Fitting a nanobody to the surface of MazF

The site considered here on MazF, an mRNA interferase from Paenibacillaceae, mixes nonpolar side chains with charged ones across helices, strands and loops. A binder has to cover the oily parts without stripping water from polar groups that it leaves unpaired. All structures and outcomes described here were computed, and none came from a binding experiment.

Target sequence: MDKDPEISEIWTARIYFKGKVGKNKPRPVLIINFQEESGEYTIQEITSVKPKDPPTYYDGFKKVIEKWKESGLDEPSYVKCAPTNTHKVERVRLKDYIGITSEDDFEAIIEKIFDSRKLPK

Starting nanobody: QVQLVESGGGMVQPGGSLRLSCAASGFTFSKYSMSWVRRAPGKGPEWVSTIVLYGGSTYYADSVKGRFTISRDNAKNTLYLQMNSLKPEDTALYYCARLFLQPGPGIGEGHWGQGTQVTVSS

Co-folded model of the target and the binder:
């Protein structure tokens, strides 16, 4: 596939964090921004791990993708909306197109990302 | 190509008002959250305000809350910043941006236009 990632799309990405060196399998990520000058994409992590009952602190940053199947995902999935779940990556890290989120899902996810920053309203 | 063109800056006395505009082209404006960022002399970029996509929630830095109002007109591909009760410390070059993730260095991956100068004379 020769297409480039677009905002609101879900792709697989190779992401590695916290200085650890290891083999990283591609993981689903949501494209939330693109900077033309640098060629960098801003992405948000996606997980299929549902919130626990009772939820952990980090489960409070998960936002459900209501239409996950229509978005090309294989199972119910969540966007991890904490600041630590946001990354800037070059195009080469984005491997395969999975699908595109619905407008309603994308808007709700972006709202959660901003609310998770604890920015004043 | 993506273009963001800021306008509406100028010189104003403390307590005055200005309305900034940002004309956007080259992308689907309504799908992007939009931010105002400013650079005061000798300082790095400072996040000012964000309006989420489609015209949803608005967010403000503490330093401008209650004085500034961000808004957008998706039909005109235009972002606005109404600035009231201006103070000398609001003096800066103001940029609009599609980057909305956090105040501070992440927002400062640059400006996408020349910016518009706001000068509040003491």
């Amino acid at each position: 596939m020769d297409k480039d990632p677009e905002i609101s799309e879900i792709w697989t990405a190779r992401i590695y964090f916290k200085g650890k060196v290891g083999k990283n399998k591609p993981r689903p990520v949501l494209i939330i921004n693109f900077q033309e000058e640098s060629g960098e994409y801003t992405i948000q992590e996606i997980t299929s791990v549902k919130p626990k009952d009772p939820p952990t602190y980090y489960d409070g940053f998960k936002k459900v993708i209501e239409k996950w199947k229509e978005s090309g995902l294989d199972e119910p999935s969540y966007v991890k909306c904490a600041p630590t779940n946001t990354h800037k990556v070059e195009r080469v890290r984005l491997k395969d197109y999975i699908g595109i989120t619905s407008e309603d899902d994308f808007e709700a996810i972006i709202e959660k990302i901003f609310d998770s920053r604890k920015l004043p309203k | 190509q993506v273009q963001l063109v800021e306008s509406g800056g100028g010189m104003v006395q403390p307590g005055g008002s200005l309305r900034l505009s940002c004309a956007a082209s080259g992308f689907t404006f309504s799908k992007y959250s939009m931010s105002w960022v400013r650079r005061a002399p000798g300082k790095g970029p400072e996040w000012v305000s964000t309006i989420v996509l489609y015209g949803g929630s608005t967010y403000y830095a503490d330093s401008v809350k209650g004085r500034f109002t961000i808004s957008r007109d998706n039909a005109k591909n235009t972002l606005y910043l109404q600035m009231n009760s201006l103070k000398p410390e609001d003096t800066a070059l103001y940029y609009c941006a599609r980057l909305f993730l956090q105040p501070g260095p992440g927002i400062g991956e640059g400006h996408w236009g020349q910016g518009t100068q706001v000068t509040v004379s003491s």

Numbering is sequential along each chain and follows no antibody scheme. Residues belong to the nanobody unless assigned to the target. Each design was made from, and compared with, the best so far, called the working design.

R98->K/E109->H left predicted binding about the same and was not kept. In CDR3, R98 had formed a salt bridge with target E36 and a hydrogen bond to the backbone of target F34, and lysine made neither. H109 removed a negative charge near target E40, so loss and relief may have cancelled.

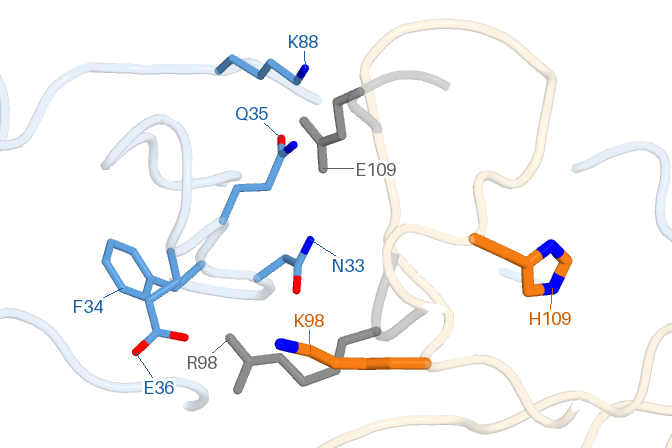
R98->K/E109->H near target F34 and E36, with old side chains gray, new ones orange and target residues blue. Throughout, dashed lines are the polar contacts of just the one model drawn; only those that persist from model to model count as bonds in the text.

L53->F/Y54->H gave a far poorer predicted binder. In CDR2, L53 had rested on target F106 and I110, and Y54 on target E103 and E107. The variant could not be placed reliably, leaving the cause unclear.

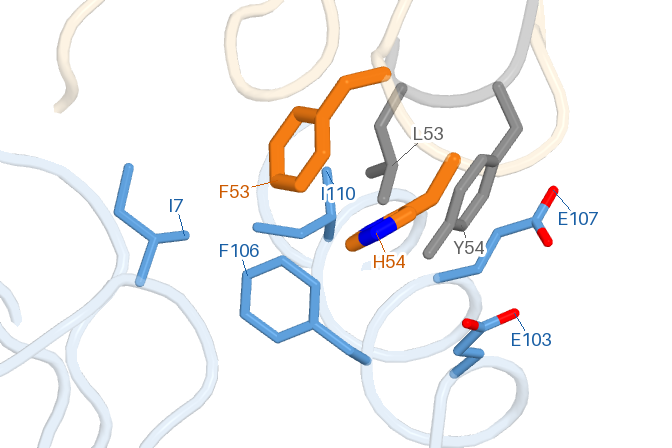
L53->F/Y54->H beside target E103, F106, E107 and I110.

With Y54->S/E109->I, the nanobody was a far better predicted binder, and this became the working design. Serine hydrogen-bonded to target E107, replacing a ring that had lain against two glutamates. Isoleucine removed the repulsion from target E40 and met target P120. Both exchanges made chemical sense, but their contributions could not be separated.

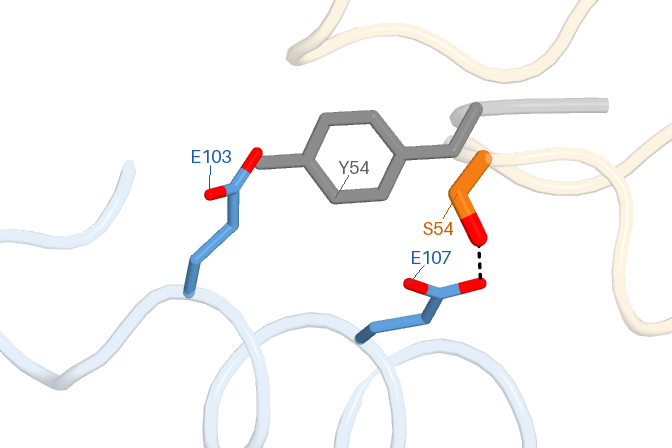
Y54->S beside target E103 and E107.

S54->G/Y59->R made no appreciable difference to predicted binding and was set aside. Glycine gave up the serine's bond to target E107, while arginine turned a hydrogen bond with target D115 into a salt bridge and stayed against target L119. One may have offset the other.

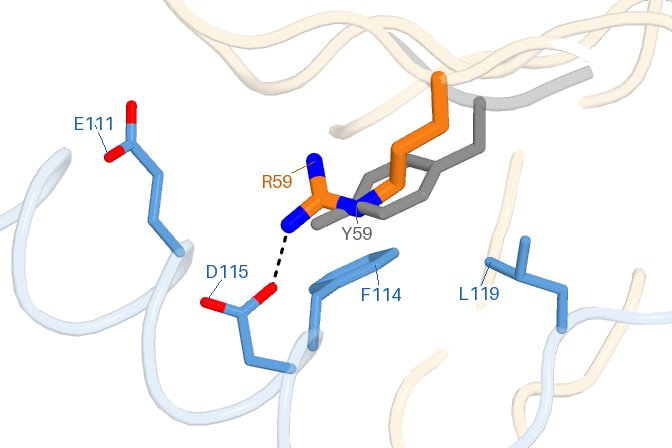
Y59->R among target F114, D115 and L119.

F100->H/Q102->L/H111->K produced a poorer predicted binder. H100 lay more closely against target N33 and Q35, and L102 preserved a backbone hydrogen bond to target R117. However, K111 lost the histidine's bond to target E37, and Y32 lost its bond to target F34. These losses perhaps outweighed the gains.

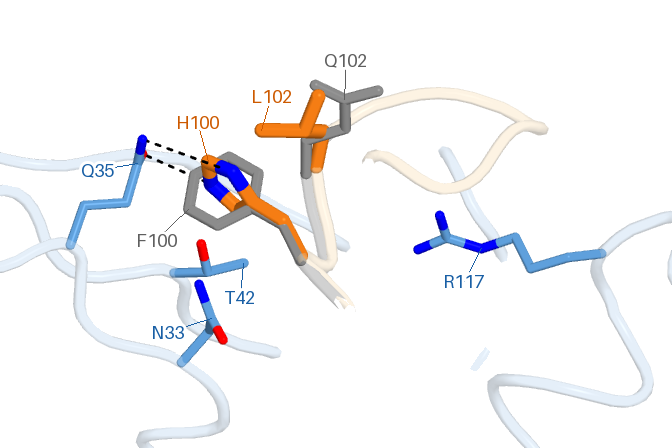
Q102->L and F100->H with target N33, Q35, T42 and R117.

The G55->H/I107->D design was a far poorer predicted binder, with no dependable placement on MazF. G55 had only grazed target E107, but I107 had nestled against target F114, R117 and P120, its backbone paired with that of target K118. A carboxylate would probably be costly to bury there, although the added bulk at 55 could also have mattered.

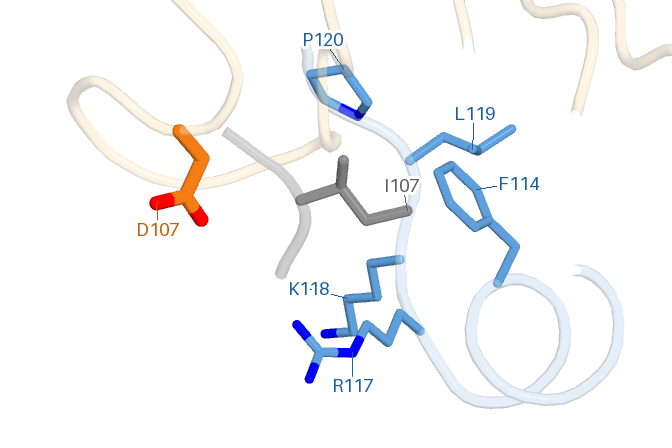
I107->D, laid onto the earlier design's pose, with target F114, R117 and P120.

F100->D/G106->E yielded a better predicted binder, and both mutations were carried forward. Aspartate settled against target N33, which phenylalanine had only brushed. E106 lost the glycine's backbone bond to target R117, but R98 gained a hydrogen bond to target F34 and L101 one to target N33. The benefit may have come from a closer fit of CDR3 along this strand.

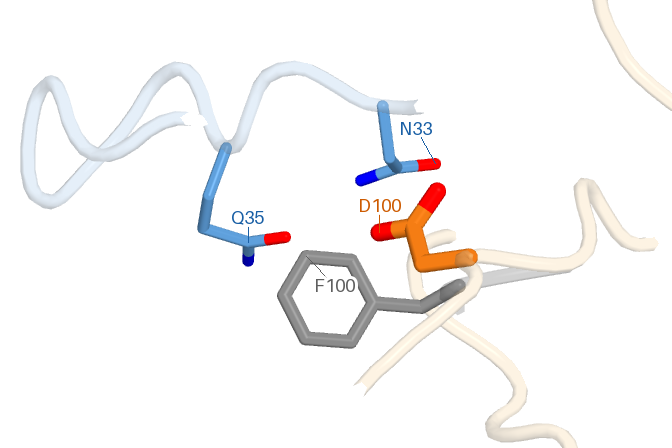
F100->D beside target N33 and Q35.

Y32->N/S54->H/P105->W made the nanobody a far poorer predicted binder. Y32, in CDR1, had covered target I7 and hydrogen-bonded to the backbone of target F34, and the shorter asparagine did neither. H54 still bonded to target E107, and W105 added contact with target F61 and P83. Losing the tyrosine was thus a plausible cause, though it was not tested alone.

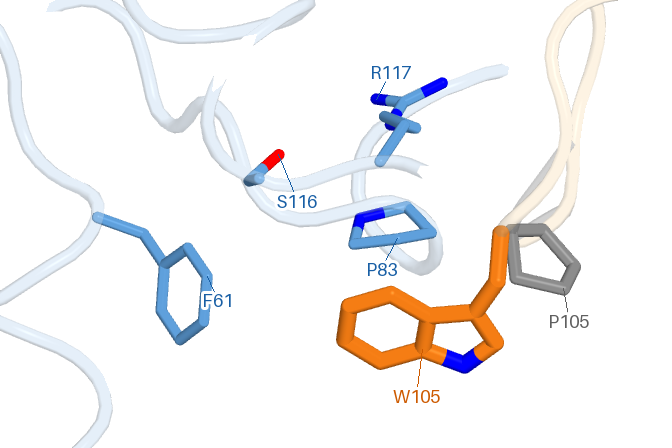
P105->W near target F61 and P83.

Y32->T/L53->W/L101->V was also a far poorer predicted binder, and its position on MazF shifted. T32 made no lasting contact, and W53 left target F106, E107 and I110 for target F34. Valine still touched target I32 and I113, but lacked the leucine's contact with target F114 and its backbone bonds to target N33 and T42. All three loops had been disturbed, so no single mutation could be blamed.

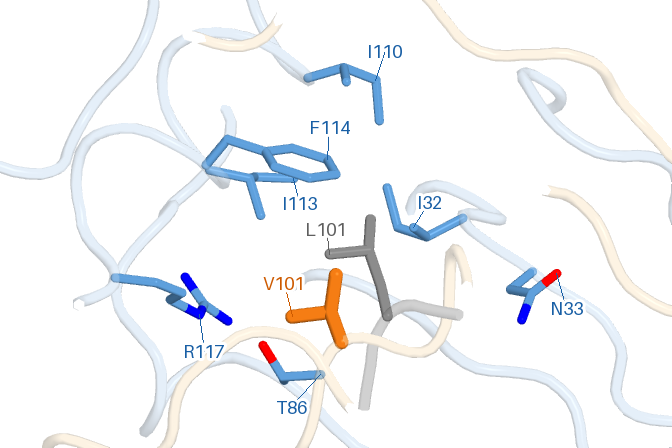
L101->V among target I32, I113, F114 and R117.

After D100->S/P105->Q/H111->Y, predicted binding was essentially unchanged, and the working design stood. Serine loosened the contact with target N33, whereas tyrosine hydrogen-bonded to target E36 as well as E37, possibly in compensation. Q105 retained the proline's bond to target K118, which ran between backbones and needed no side-chain atoms.

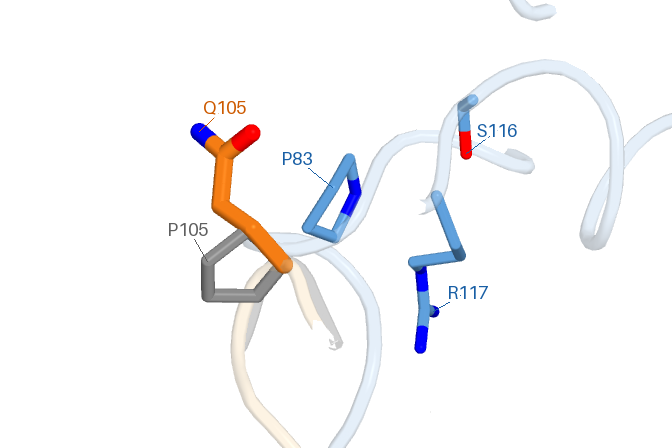
P105->Q near target P83, S116 and R117.

Y32->T/T50->W/D100->Y resulted in a far poorer predicted binder. The new rings found partners, W50 at target F114 and Y100 at target N33 and Q35. Yet T32 again lost the tyrosine's contacts, and V52 came away from target E111 and F114, perhaps displaced by the tryptophan.

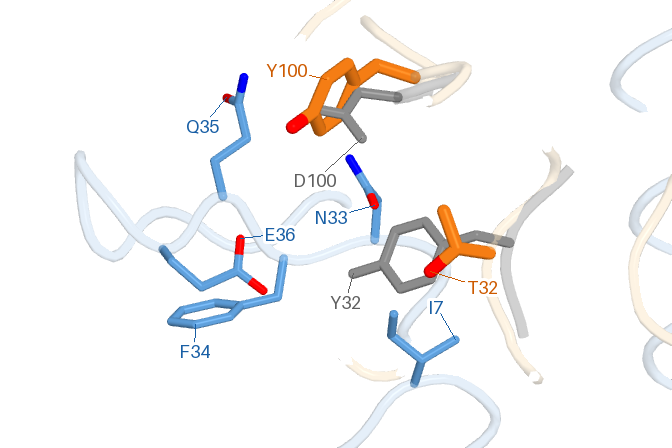
D100->Y and Y32->T with target I7, N33, F34 and Q35.

T50->V/V52->L/S57->R gave a better predicted binder and became the working design. Where serine had hydrogen-bonded to target E111, the longer, positively charged arginine formed salt bridges with both E111 and D115, a turn apart on the target helix. V50 and L52 kept their predecessors' partners. Charge pairing was the most visible explanation, although the arginine's share was not isolated.

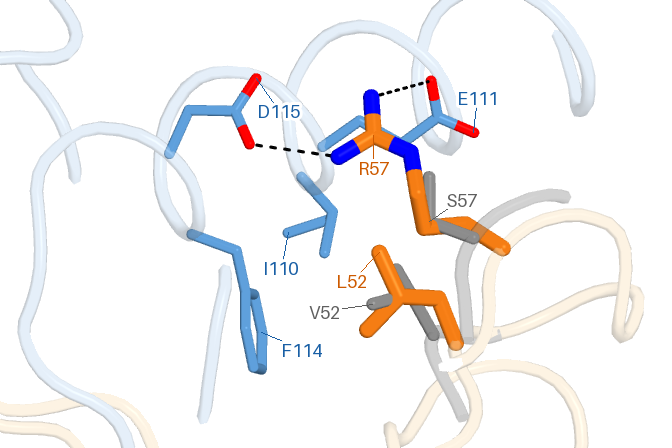
V52->L and S57->R beside target E111, F114 and D115.

The L53->R/G55->V/L101->S design was a far poorer predicted binder, and its position on MazF was uncertain. L53 had covered target F106 and I110, and L101 target I32, I113 and F114. Charged arginine and small, polar serine probably suited these oily surfaces badly, and valine may also have strained CDR2 where glycine had allowed flexibility.

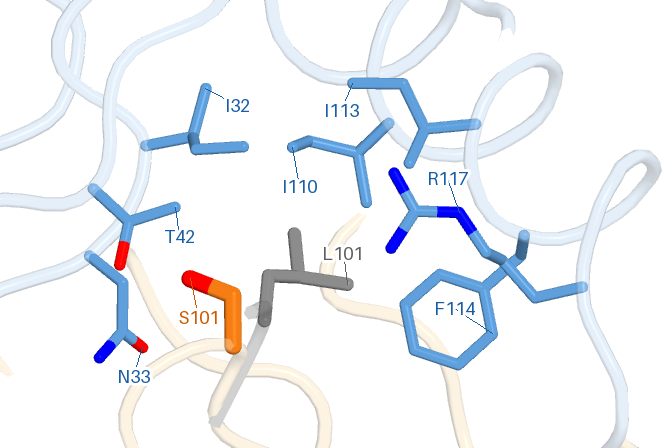
L101->S, laid onto the earlier design's pose, with target I32, I113 and F114.

K31->H/I107->Y led to a poorer predicted binder. Lysine had touched target I7, S8 and F106, hydrogen-bonding to the serine, while histidine reached only target I7. Y107 spread over more of the target loop but lost the backbone bond to target K118. Wider coverage apparently did not repay these losses.

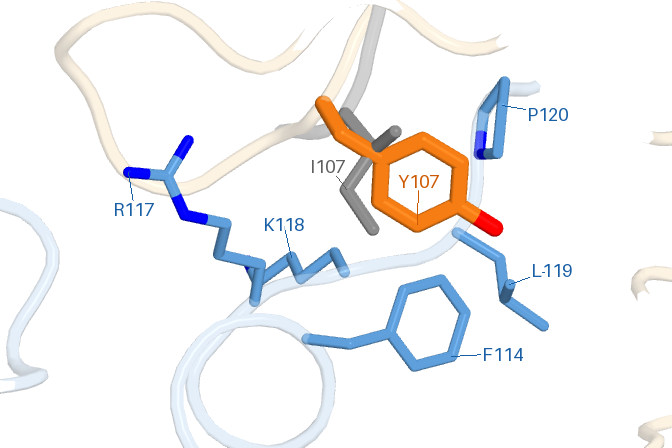
I107->Y with target F114 and R117 through P120.

With L52->E/P105->D/I107->D, the design was a far poorer predicted binder and sat differently on MazF. E52 left target E111 and F114 for target I7, D105 lost the backbone bond to target K118, and D107 had no stable partner. Placing acids at nonpolar contacts, one of them beside a target glutamate, probably disfavored the earlier arrangement.

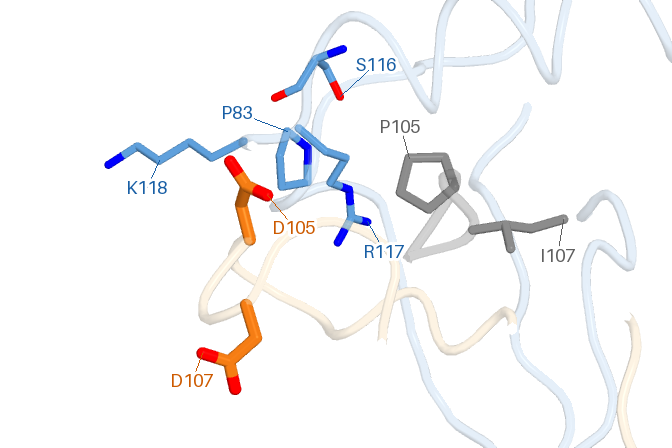
I107->D and P105->D, with the old nanobody laid onto the new pose, near target P83, R117 and K118.

The best predicted binder overall was therefore the working design carrying T50->V/V52->L/Y54->S/S57->R/F100->D/G106->E/E109->I. It was a far better predicted binder than the start, and its interface was modelled with confidence.

Final nanobody: QVQLVESGGGMVQPGGSLRLSCAASGFTFSKYSMSWVRRAPGKGPEWVSVILLSGGRTYYADSVKGRFTISRDNAKNTLYLQMNSLKPEDTALYYCARLDLQPGPEIGIGHWGQGTQVTVSS

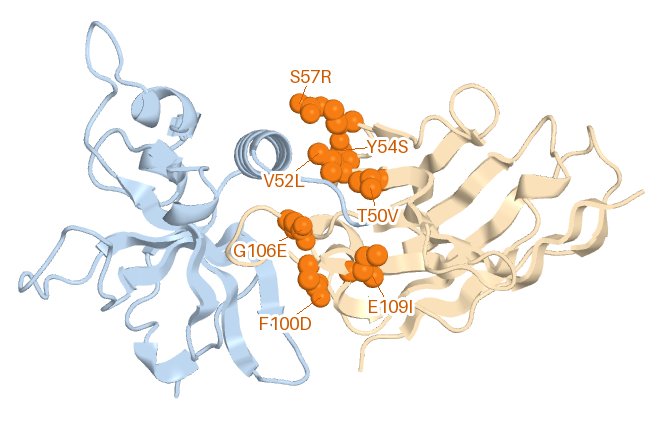
The whole final complex, with MazF pale blue, the nanobody pale orange and side chains that differ from the start as orange spheres.

Because mutations came in groups, the preferences at single positions remain inferences. The predictions favored aliphatic side chains at nanobody positions 52, 53, 101, 107 and 109, covering target I32, F106, I110, I113, F114 and P120, together with a tyrosine at 32 spanning target I7 and F34. Around this core they favored polar partners for the target's acids: S54 for target E107, R57 for target E111 and D115, and R98 for target E36. They also favored a CDR3 that kept its backbone bonds to target R117 and K118. They disfavored designs that shortened Y32, put charges or bulky rings in place of the core aliphatic residues, or enlarged G55.